Biochemist: The target is a large polyvalent protein associated domain-containing protein from Eubacteriales, possibly just one domain: MAFQYVDYPQEMKDLLSRIFSDAFMQTHTRFQSFEGFRYSSAVFVNWNSDQLIYNEALLDRFVQESTQFSSWGEMVRTAADQCFQPAACS

The starting antibody Fv, numbered sequentially along each chain, is: VH: EVQLVQSGAEVKKPGASVKVSCKASGYTSTFDEIHWVRQAPGQGLEWIGYIFLKNGVITYRRKFQGRVTMTADTSTSTVYMELSSLRSEDTAVYYCARKSLRPKGKERREYWGQGTLVTVSS VL: DVQVTQSPSSLSASVGDRVTITCRSSQSDLLEIFVPSVSWYLHKPGKAPQLLIYEARYRASGVPDRFSGSGSGTDFTLTISSLQPEDFATYYCQQPGVQQYTFGQGTKVEIK

Backbone model:
Amino acid sequence: MAFQYVDYPQEMKDLLSRIFSDAFMQTHTRFQSFEGFRYSSAVFVNWNSDQLIYNEALLDRFVQESTQFSSWGEMVRTAADQCFQPAACS
Amino acid sequence: EVQLVQSGAEVKKPGASVKVSCKASGYTSTFDEIHWVRQAPGQGLEWIGYIFLKNGVITYRRKFQGRVTMTADTSTSTVYMELSSLRSEDTAVYYCARKSLRPKGKERREYWGQGTLVTVSS
Amino acid sequence: DVQVTQSPSSLSASVGDRVTITCRSSQSDLLEIFVPSVSWYLHKPGKAPQLLIYEARYRASGVPDRFSGSGSGTDFTLTISSLQPEDFATYYCQQPGVQQYTFGQGTKVEIK
């Protein structure tokens, strides 16, 4: 079982919170907000720390079960693409 | 079985526009992306952009921003890519590709159109 | 912008040879650490590109066992364990990114 260790500075947290807007979360997931997603995932229990530690397979499975995406990576890239288009993420 | 059929070859003059269609047949899902990729003679593959079918949101490669427009007609299962202000370097074969964000079962497969040659010459 | 560089640009090989192609991508945004790893494509003149490997290591449906992918971070490898006549083609890696889905320049595999 492979664990990932990712530096998790405030800039990264701000970016994730920005791309996972309430609108995106309500459209593509069963959650009302990214905060709800974080608390339900068990992966983001260390949200306030400088390092995120997670099992990639378990996060991907949670994403598959609770969202319309096949993986965390696909969810992130899609949210970012939609957010960074003009008028899509305001 | 999904198949993508593209419109036929085009010959255009510099400054004109071209609109290439990509029609899907077979069973499809709104949770798919339609990507456009081109290859100029003697060059590699170049990504242009994609449209996410569920909500119509489009992502263009920055290089093409302002010259490319993508649209979808769900009633005919057809996606269009229009490239304006054509230059000779836009001569290429243009491909559409359908990528599923949620593959069915254990299948992981992309579906590609046959390609559309666009020639821009004076 | 993300840069994607393949090596070699071309190679000559015989049927039965083991072929190795590498792909290196740059990192440019904080979110790219989470973005999926590269895909590998096969492309023949007059044909559409064909997906071989996705997320660095998984074979697409219908792709023979002789194709394998490996690597992580910024360095990735496609291996063809025993080259077959139908494998003479140009191979591309593609790095998914935020608003950038960059292809490498390609590696042409020619018959010796």

Where do they meet?

Structural biologist: The structures and binding outcomes here are computed, not measured. Light-chain CDR-L1 covers a hydrophobic target patch including M12, L15, L16, W72 and V76. Both chains meet a helix carrying target E74, R77 and D81, while heavy-chain CDR-H3 follows the target's Q68–S70 loop.

Biochemist: Does light-chain L30Y/F34L/P36G make this binder stickier?

Structural biologist: No, it is predicted to be much less sticky. In CDR-L1, L30 rests on target E11 and L15, F34 fills the hydrophobic patch, and P36 lies against target G73 and E74. Their replacements only graze the target and the binder shifts, suggesting a poorer fit.

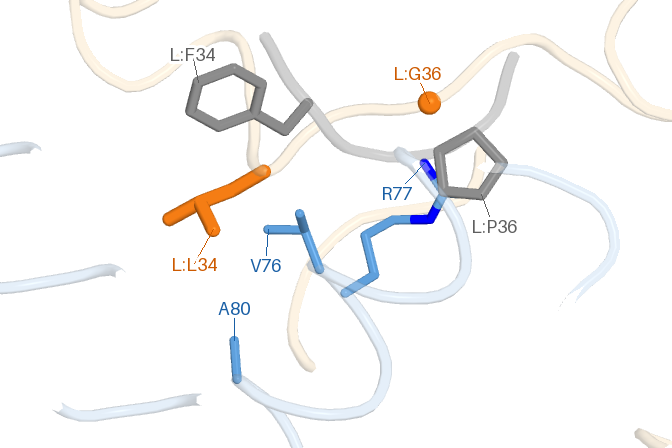
Light-chain F34L/P36G near target V76, R77 and A80, with the old binder overlaid on the new pose, old side chains gray, new ones orange and target residues blue. Only one of the repeated predictions is pictured each time, with dashes for its possible hydrogen bonds; some don't hold up in repeat predictions, and the text doesn't count them.

Biochemist: Does heavy-chain F31Y/Y50F/R102K reduce the starting design's affinity?

Structural biologist: Yes, predicted affinity falls sharply. Originally, heavy-chain F31 contacts target Q68, Y50 hydrogen-bonds to target D81, and R102 to the target backbone at Q64 and T67. The variant cannot be placed reliably, but losing the hydroxyl and guanidinium groups may cost those bonds.

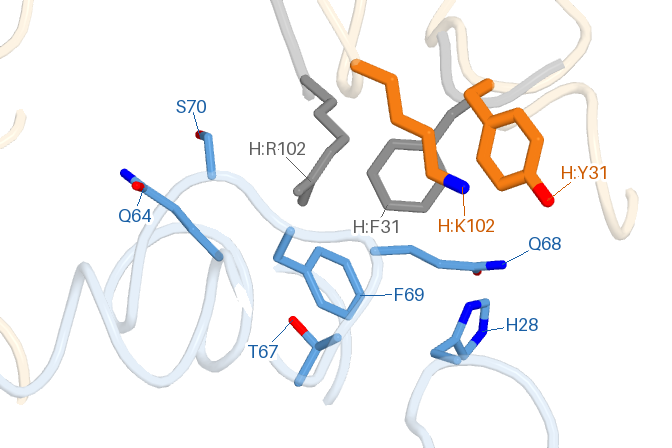
Heavy-chain F31Y/R102K, overlaid on the earlier pose, near target Q64, T67 and Q68.

Biochemist: Is binding lower or higher after light-chain F34Y/P36H/E55Y?

Structural biologist: Much lower, by prediction. Replacing CDR-L2's E55 removes a like charge beside target E74, but the other changes add polarity and bulk around the hydrophobic patch. That may be the cost, though the variant's position is uncertain.

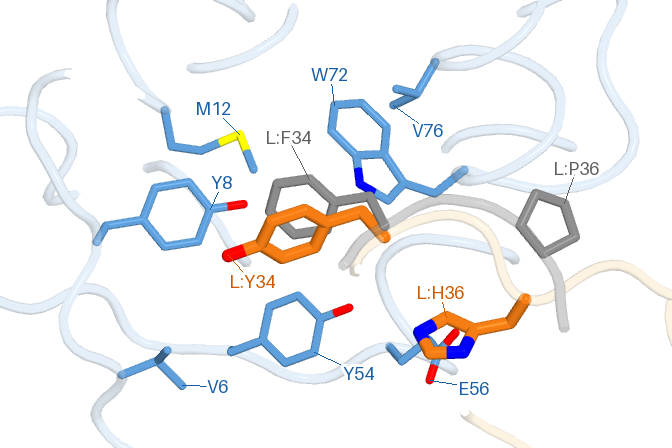
Light-chain F34Y/P36H near target M12, Y54, W72 and V76.

Biochemist: Does heavy-chain T59N/L101H with light-chain F34L/Y101Q make it stickier?

Structural biologist: No, far less sticky in the predictions. Light-chain L34 lacks phenylalanine's reach to target Y54, W72 and V76, and Q101 keeps a hydrogen bond to target D81 but loses R77. Heavy-chain H101 loses the backbone bonds to target S70, and N59 only brushes target D81.

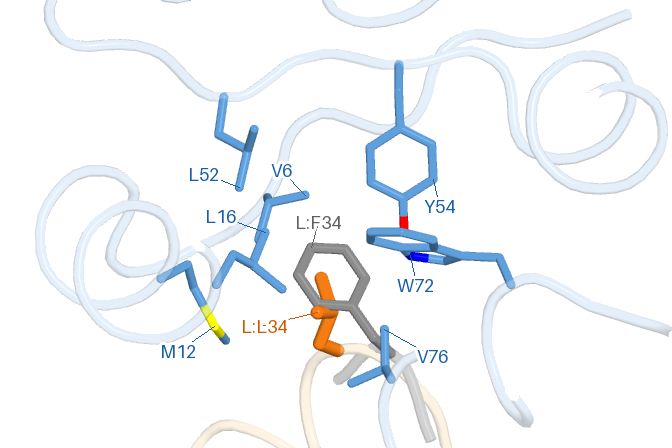
Light-chain F34L near target V6, M12, L16 and W72.

Biochemist: Does heavy-chain F52T/K54H with light-chain P36S/Y54R reduce affinity?

Structural biologist: No, it raises predicted affinity, and these changes carry forward in the best design so far. In CDR-H2, T52 gives up contact with target H28, while H54 leaves target Q68 to graze T27 and H28. Light-chain S36 loses proline's contacts, and framework R54 brushes target S70. The binder shifts, bringing heavy-chain F31 against target H28, heavy-chain V57 against target Q85, and light-chain V35 against target V76. That repositioning may explain the gain.

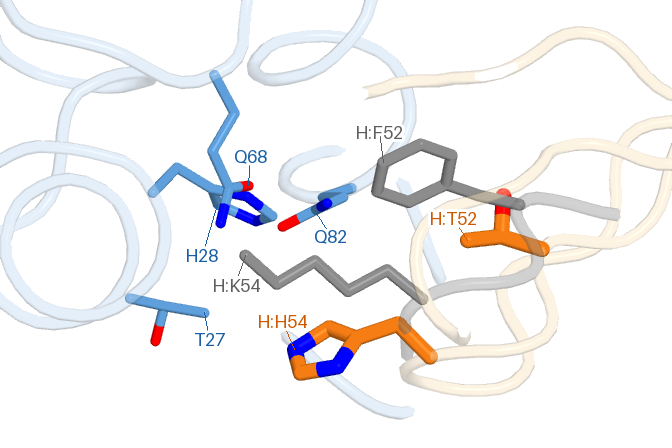
Heavy-chain F52T/K54H near target T27, H28 and Q68.

Biochemist: From there, is binding lower or higher after heavy-chain F31L/I58T with light-chain L31D/Y101F?

Structural biologist: Computed binding is much lower. Light-chain L31 nestles against target L15, I19 and V76; aspartate loses these contacts, probably because burying its charge is costly. Light-chain F101 cannot keep the hydrogen bond to target R77, and heavy-chain L31 only skims target H28 and Q68.

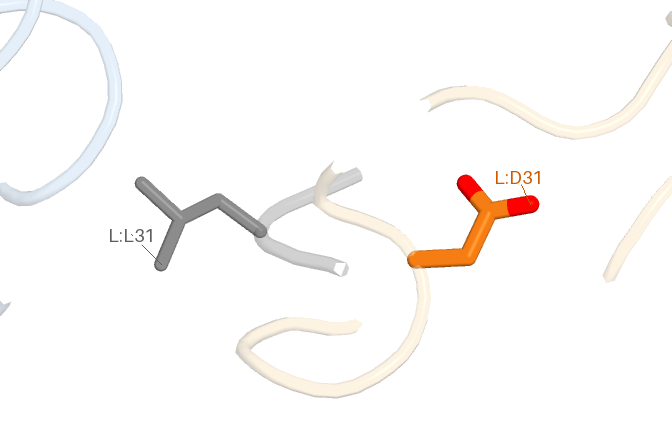
Light-chain L31D, with the old binder overlaid on the new pose and no target residue close enough to draw.

Biochemist: Does heavy-chain V57L/L101Y with light-chain F34L make it stickier?

Structural biologist: No, it is predicted to be less sticky. Light-chain L34 holds target M12, L16 and V76 but loses V6, Y54 and W72, as though underfilling the patch. Heavy-chain L57 trades target Q82 for D81, and heavy-chain Y101 trades target F69 and E74 for Q68.

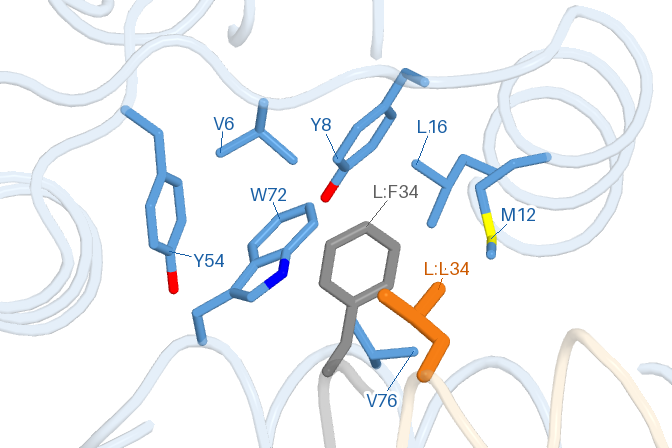
Light-chain F34L near target M12, L16, Y54 and V76.

Biochemist: Does heavy-chain Y50F with light-chain L30I/F34Y/Y101P reduce affinity?

Structural biologist: Yes, expected affinity drops greatly. No dependable complex emerges to show why. Chemically, the changes remove hydroxyls that bond to target D81 and R77, and add one at the hydrophobic patch.

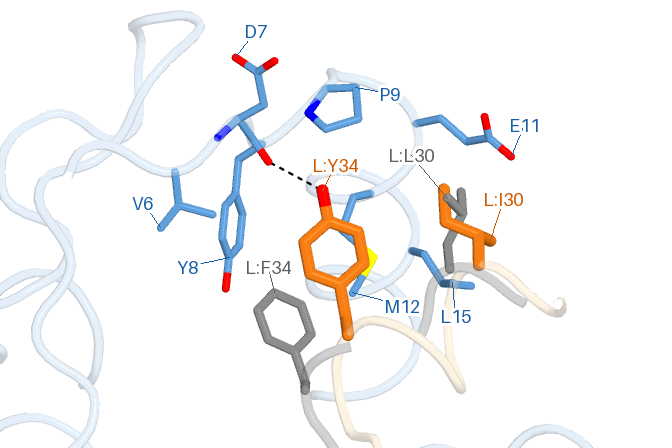
Light-chain L30I/F34Y near target V6, E11, M12 and L15.

Biochemist: Is binding lower or higher after heavy-chain Y50W/I58L with light-chain L30F?

Structural biologist: Far lower, as modelled. Heavy-chain W50 touches target D81 without tyrosine's hydrogen bond, and light-chain F30 keeps target L15 but loses E11 and M12. The binder shifts, perhaps to accommodate the larger side chains, and heavy-chain E33 loses its salt bridge to target R77.

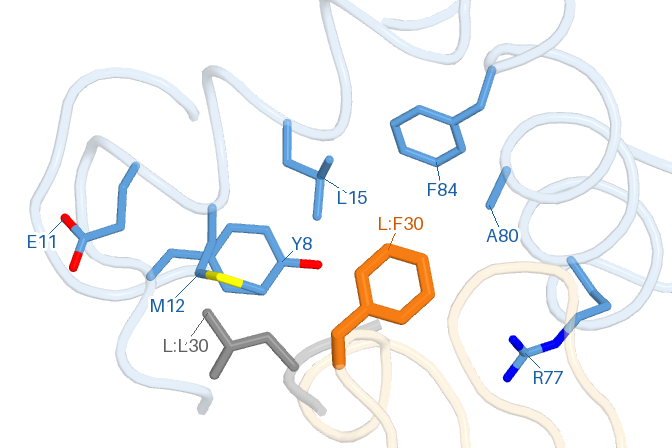
Light-chain L30F near target E11, M12 and L15.

Biochemist: Does heavy-chain V57D/K99E with light-chain L30P/F34P make it stickier?

Structural biologist: No, it is computed to be much less sticky, with no trustworthy placement. Prolines replace side chains covering target M12, L15 and L16, and could distort CDR-L1. Heavy-chain D57 would also bring negative charge toward target D81.

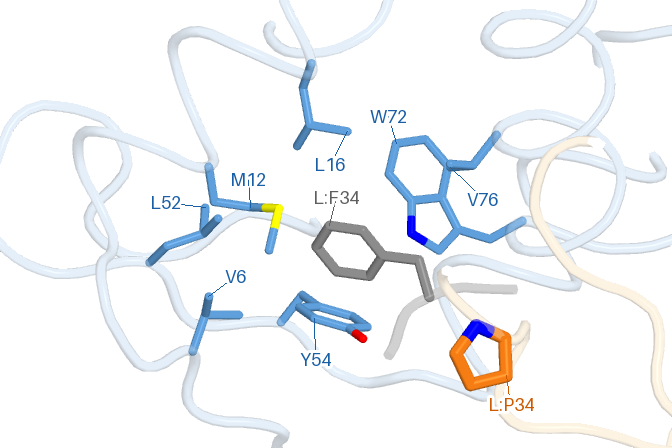
Light-chain F34P, overlaid on the earlier pose, near target M12, L16 and W72.

Biochemist: Does heavy-chain E33N/L101R with light-chain I33V reduce affinity?

Structural biologist: Yes, predicted affinity falls steeply. Neutral N33 in CDR-H1 loses the salt bridge to target R77, and the shorter light-chain V33 loses target M12. Heavy-chain R101 gains a hydrogen bond to target H28, apparently too little to compensate.

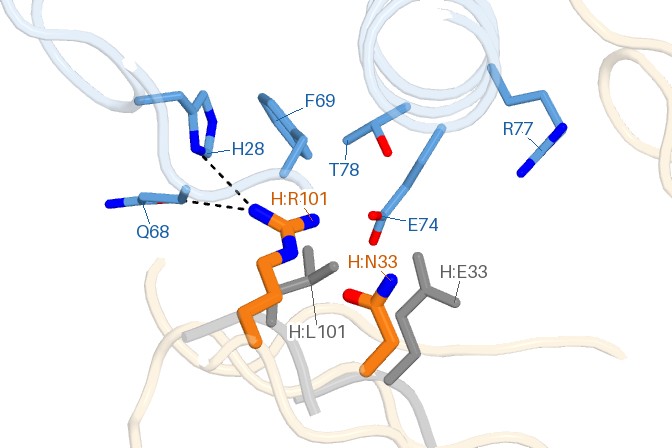
Heavy-chain E33N/L101R near target H28, F69 and R77.

Biochemist: Is binding lower or higher after heavy-chain F31M/E33Q with light-chain E55N/V98N?

Structural biologist: Much lower in the predictions. Light-chain N55 removes the like charge beside target E74 but loses a hydrogen bond to target S70. Heavy-chain Q33 forfeits the salt bridge to target R77, and polar N98 in CDR-L3 abandons target A80 and F84.

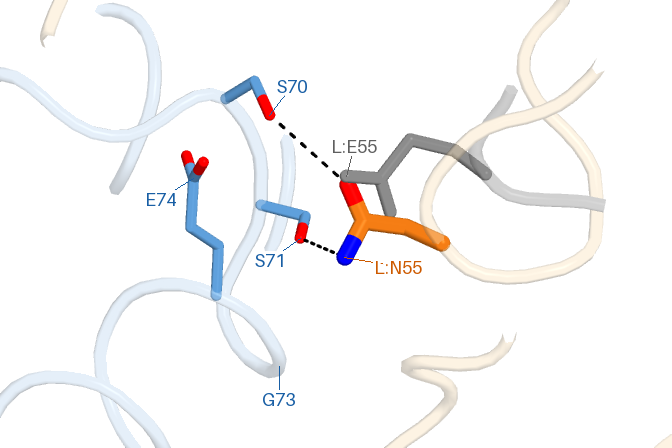
Light-chain E55N near target S70, S71 and E74.

Biochemist: Does heavy-chain F31M/R108K with light-chain I33L/F34P make it stickier?

Structural biologist: No, far less sticky, by prediction. Heavy-chain K108 preserves arginine's salt bridge to target E74, but light-chain P34 retains only target V6 from the patch, and L33 moves to target Y8. The binder shifts, consistent with losing a hydrophobic anchor.

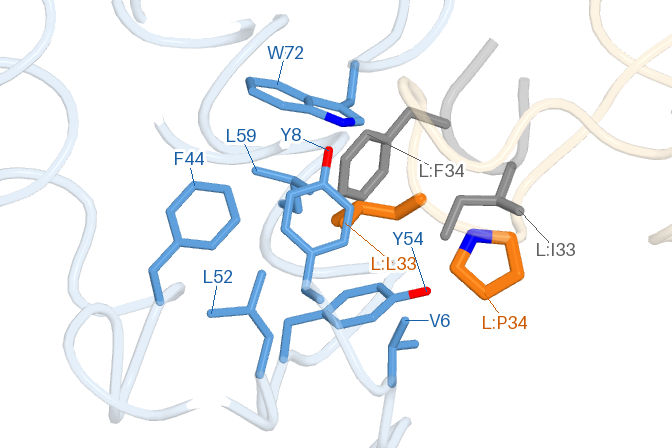
Light-chain I33L/F34P near target V6, Y8 and W72, with the old binder overlaid on the new pose.

Biochemist: Does heavy-chain I58A/R102G/R108Y with light-chain F34P reduce affinity?

Structural biologist: Yes, computed affinity is greatly reduced. Light-chain P34 again reaches only target V6. Uncharged Y108 in CDR-H3 loses the salt bridge to target E74, and in the shifted complex heavy-chain E33 parts from target R77.

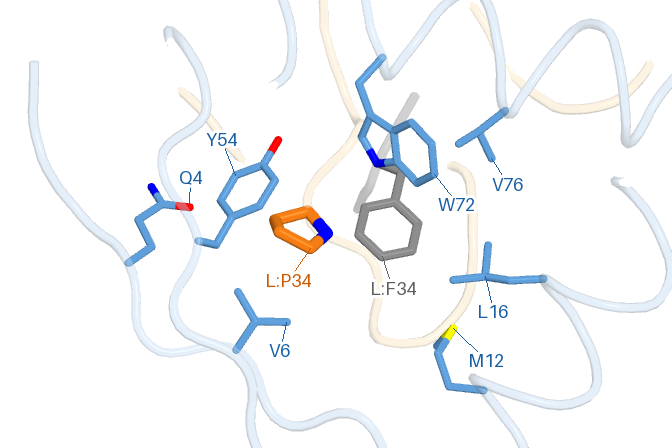
Light-chain F34P near target V6, M12 and W72.

Biochemist: Is binding lower or higher after heavy-chain E33W/T59H with light-chain G97W?

Structural biologist: Predicted binding is much lower. The complex is too uncertain to interpret, but target R77 loses its acidic partner, and tryptophans on both chains may crowd it.

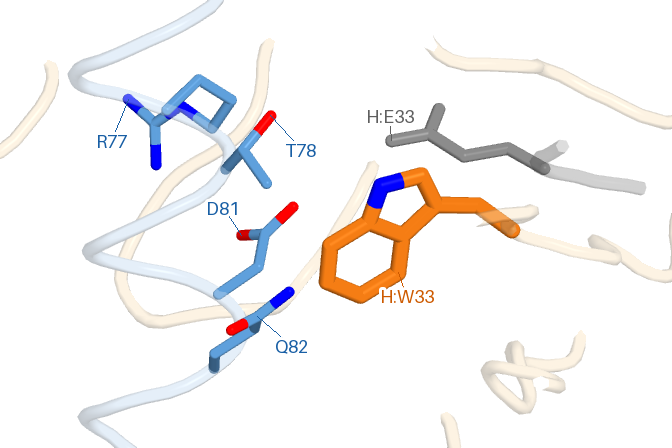
Heavy-chain E33W near target R77, T78 and D81.

Biochemist: Does heavy-chain V57I/I58T with light-chain Y101D make it stickier?

Structural biologist: Yes, it is predicted to be stickier, and these changes are kept. Heavy-chain I57 still lies against target Q82 and Q85, and T58 retains a backbone bond to target Q85. Light-chain D101 loses tyrosine's hold on target R77. Elsewhere, heavy-chain L101 gains target Q68 and light-chain L30 gains target Y8. These contacts do not clearly explain the improvement.

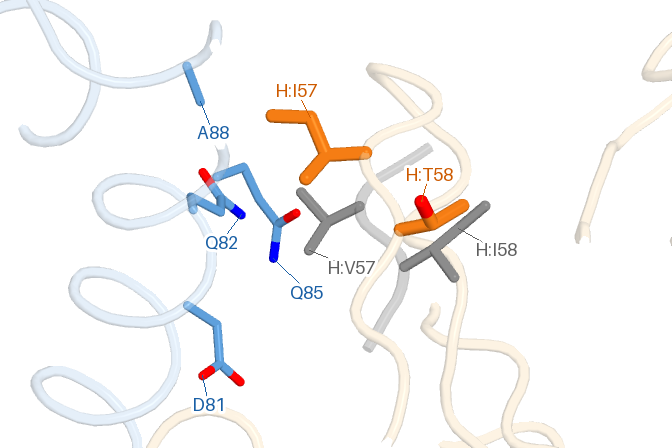
Heavy-chain V57I/I58T near target D81, Q82 and Q85.

Biochemist: Which design is best overall?

Structural biologist: The one combining heavy-chain F52T/K54H/V57I/I58T with light-chain P36S/Y54R/Y101D, predicted to bind far better than the start: VH: EVQLVQSGAEVKKPGASVKVSCKASGYTSTFDEIHWVRQAPGQGLEWIGYITLHNGITTYRRKFQGRVTMTADTSTSTVYMELSSLRSEDTAVYYCARKSLRPKGKERREYWGQGTLVTVSS VL: DVQVTQSPSSLSASVGDRVTITCRSSQSDLLEIFVSSVSWYLHKPGKAPQLLIREARYRASGVPDRFSGSGSGTDFTLTISSLQPEDFATYYCQQPGVQQDTFGQGTKVEIK

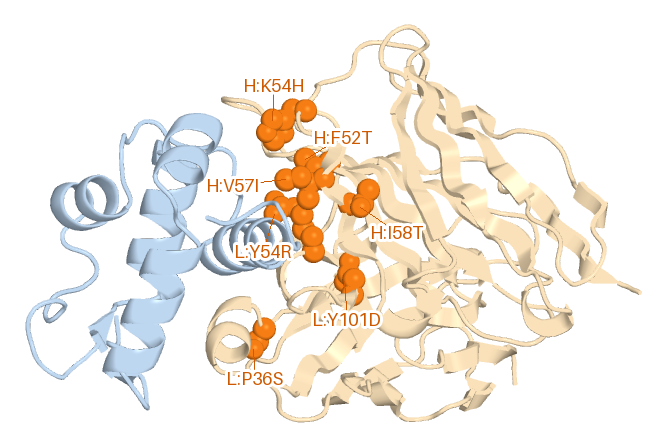
The final complex, with the target pale blue, the binder pale orange and side chains that differ from the start as orange spheres.

Biochemist: What does this target want from a binder?

Structural biologist: Every trial combines changes, so individual roles are inferred. The predictions favor hydrophobic side chains over the target's patch: phenylalanine at light-chain 34 and leucines at 30 and 31, with light-chain V98 against target A80 and F84.

Along the charged helix, they favor complementary heavy-chain partners: acidic E33 for target R77, basic R108 for target E74, and Y50's hydroxyl for target D81. Heavy-chain F31, I57 and L101 add nonpolar contact around them. CDR-H2 has room for change, and light-chain 101 need not be aromatic.

They argue against shrinking light-chain F34 or adding a hydroxyl to it, putting charge or proline at the CDR-L1 positions that fill the patch, and removing the acid at heavy-chain 33.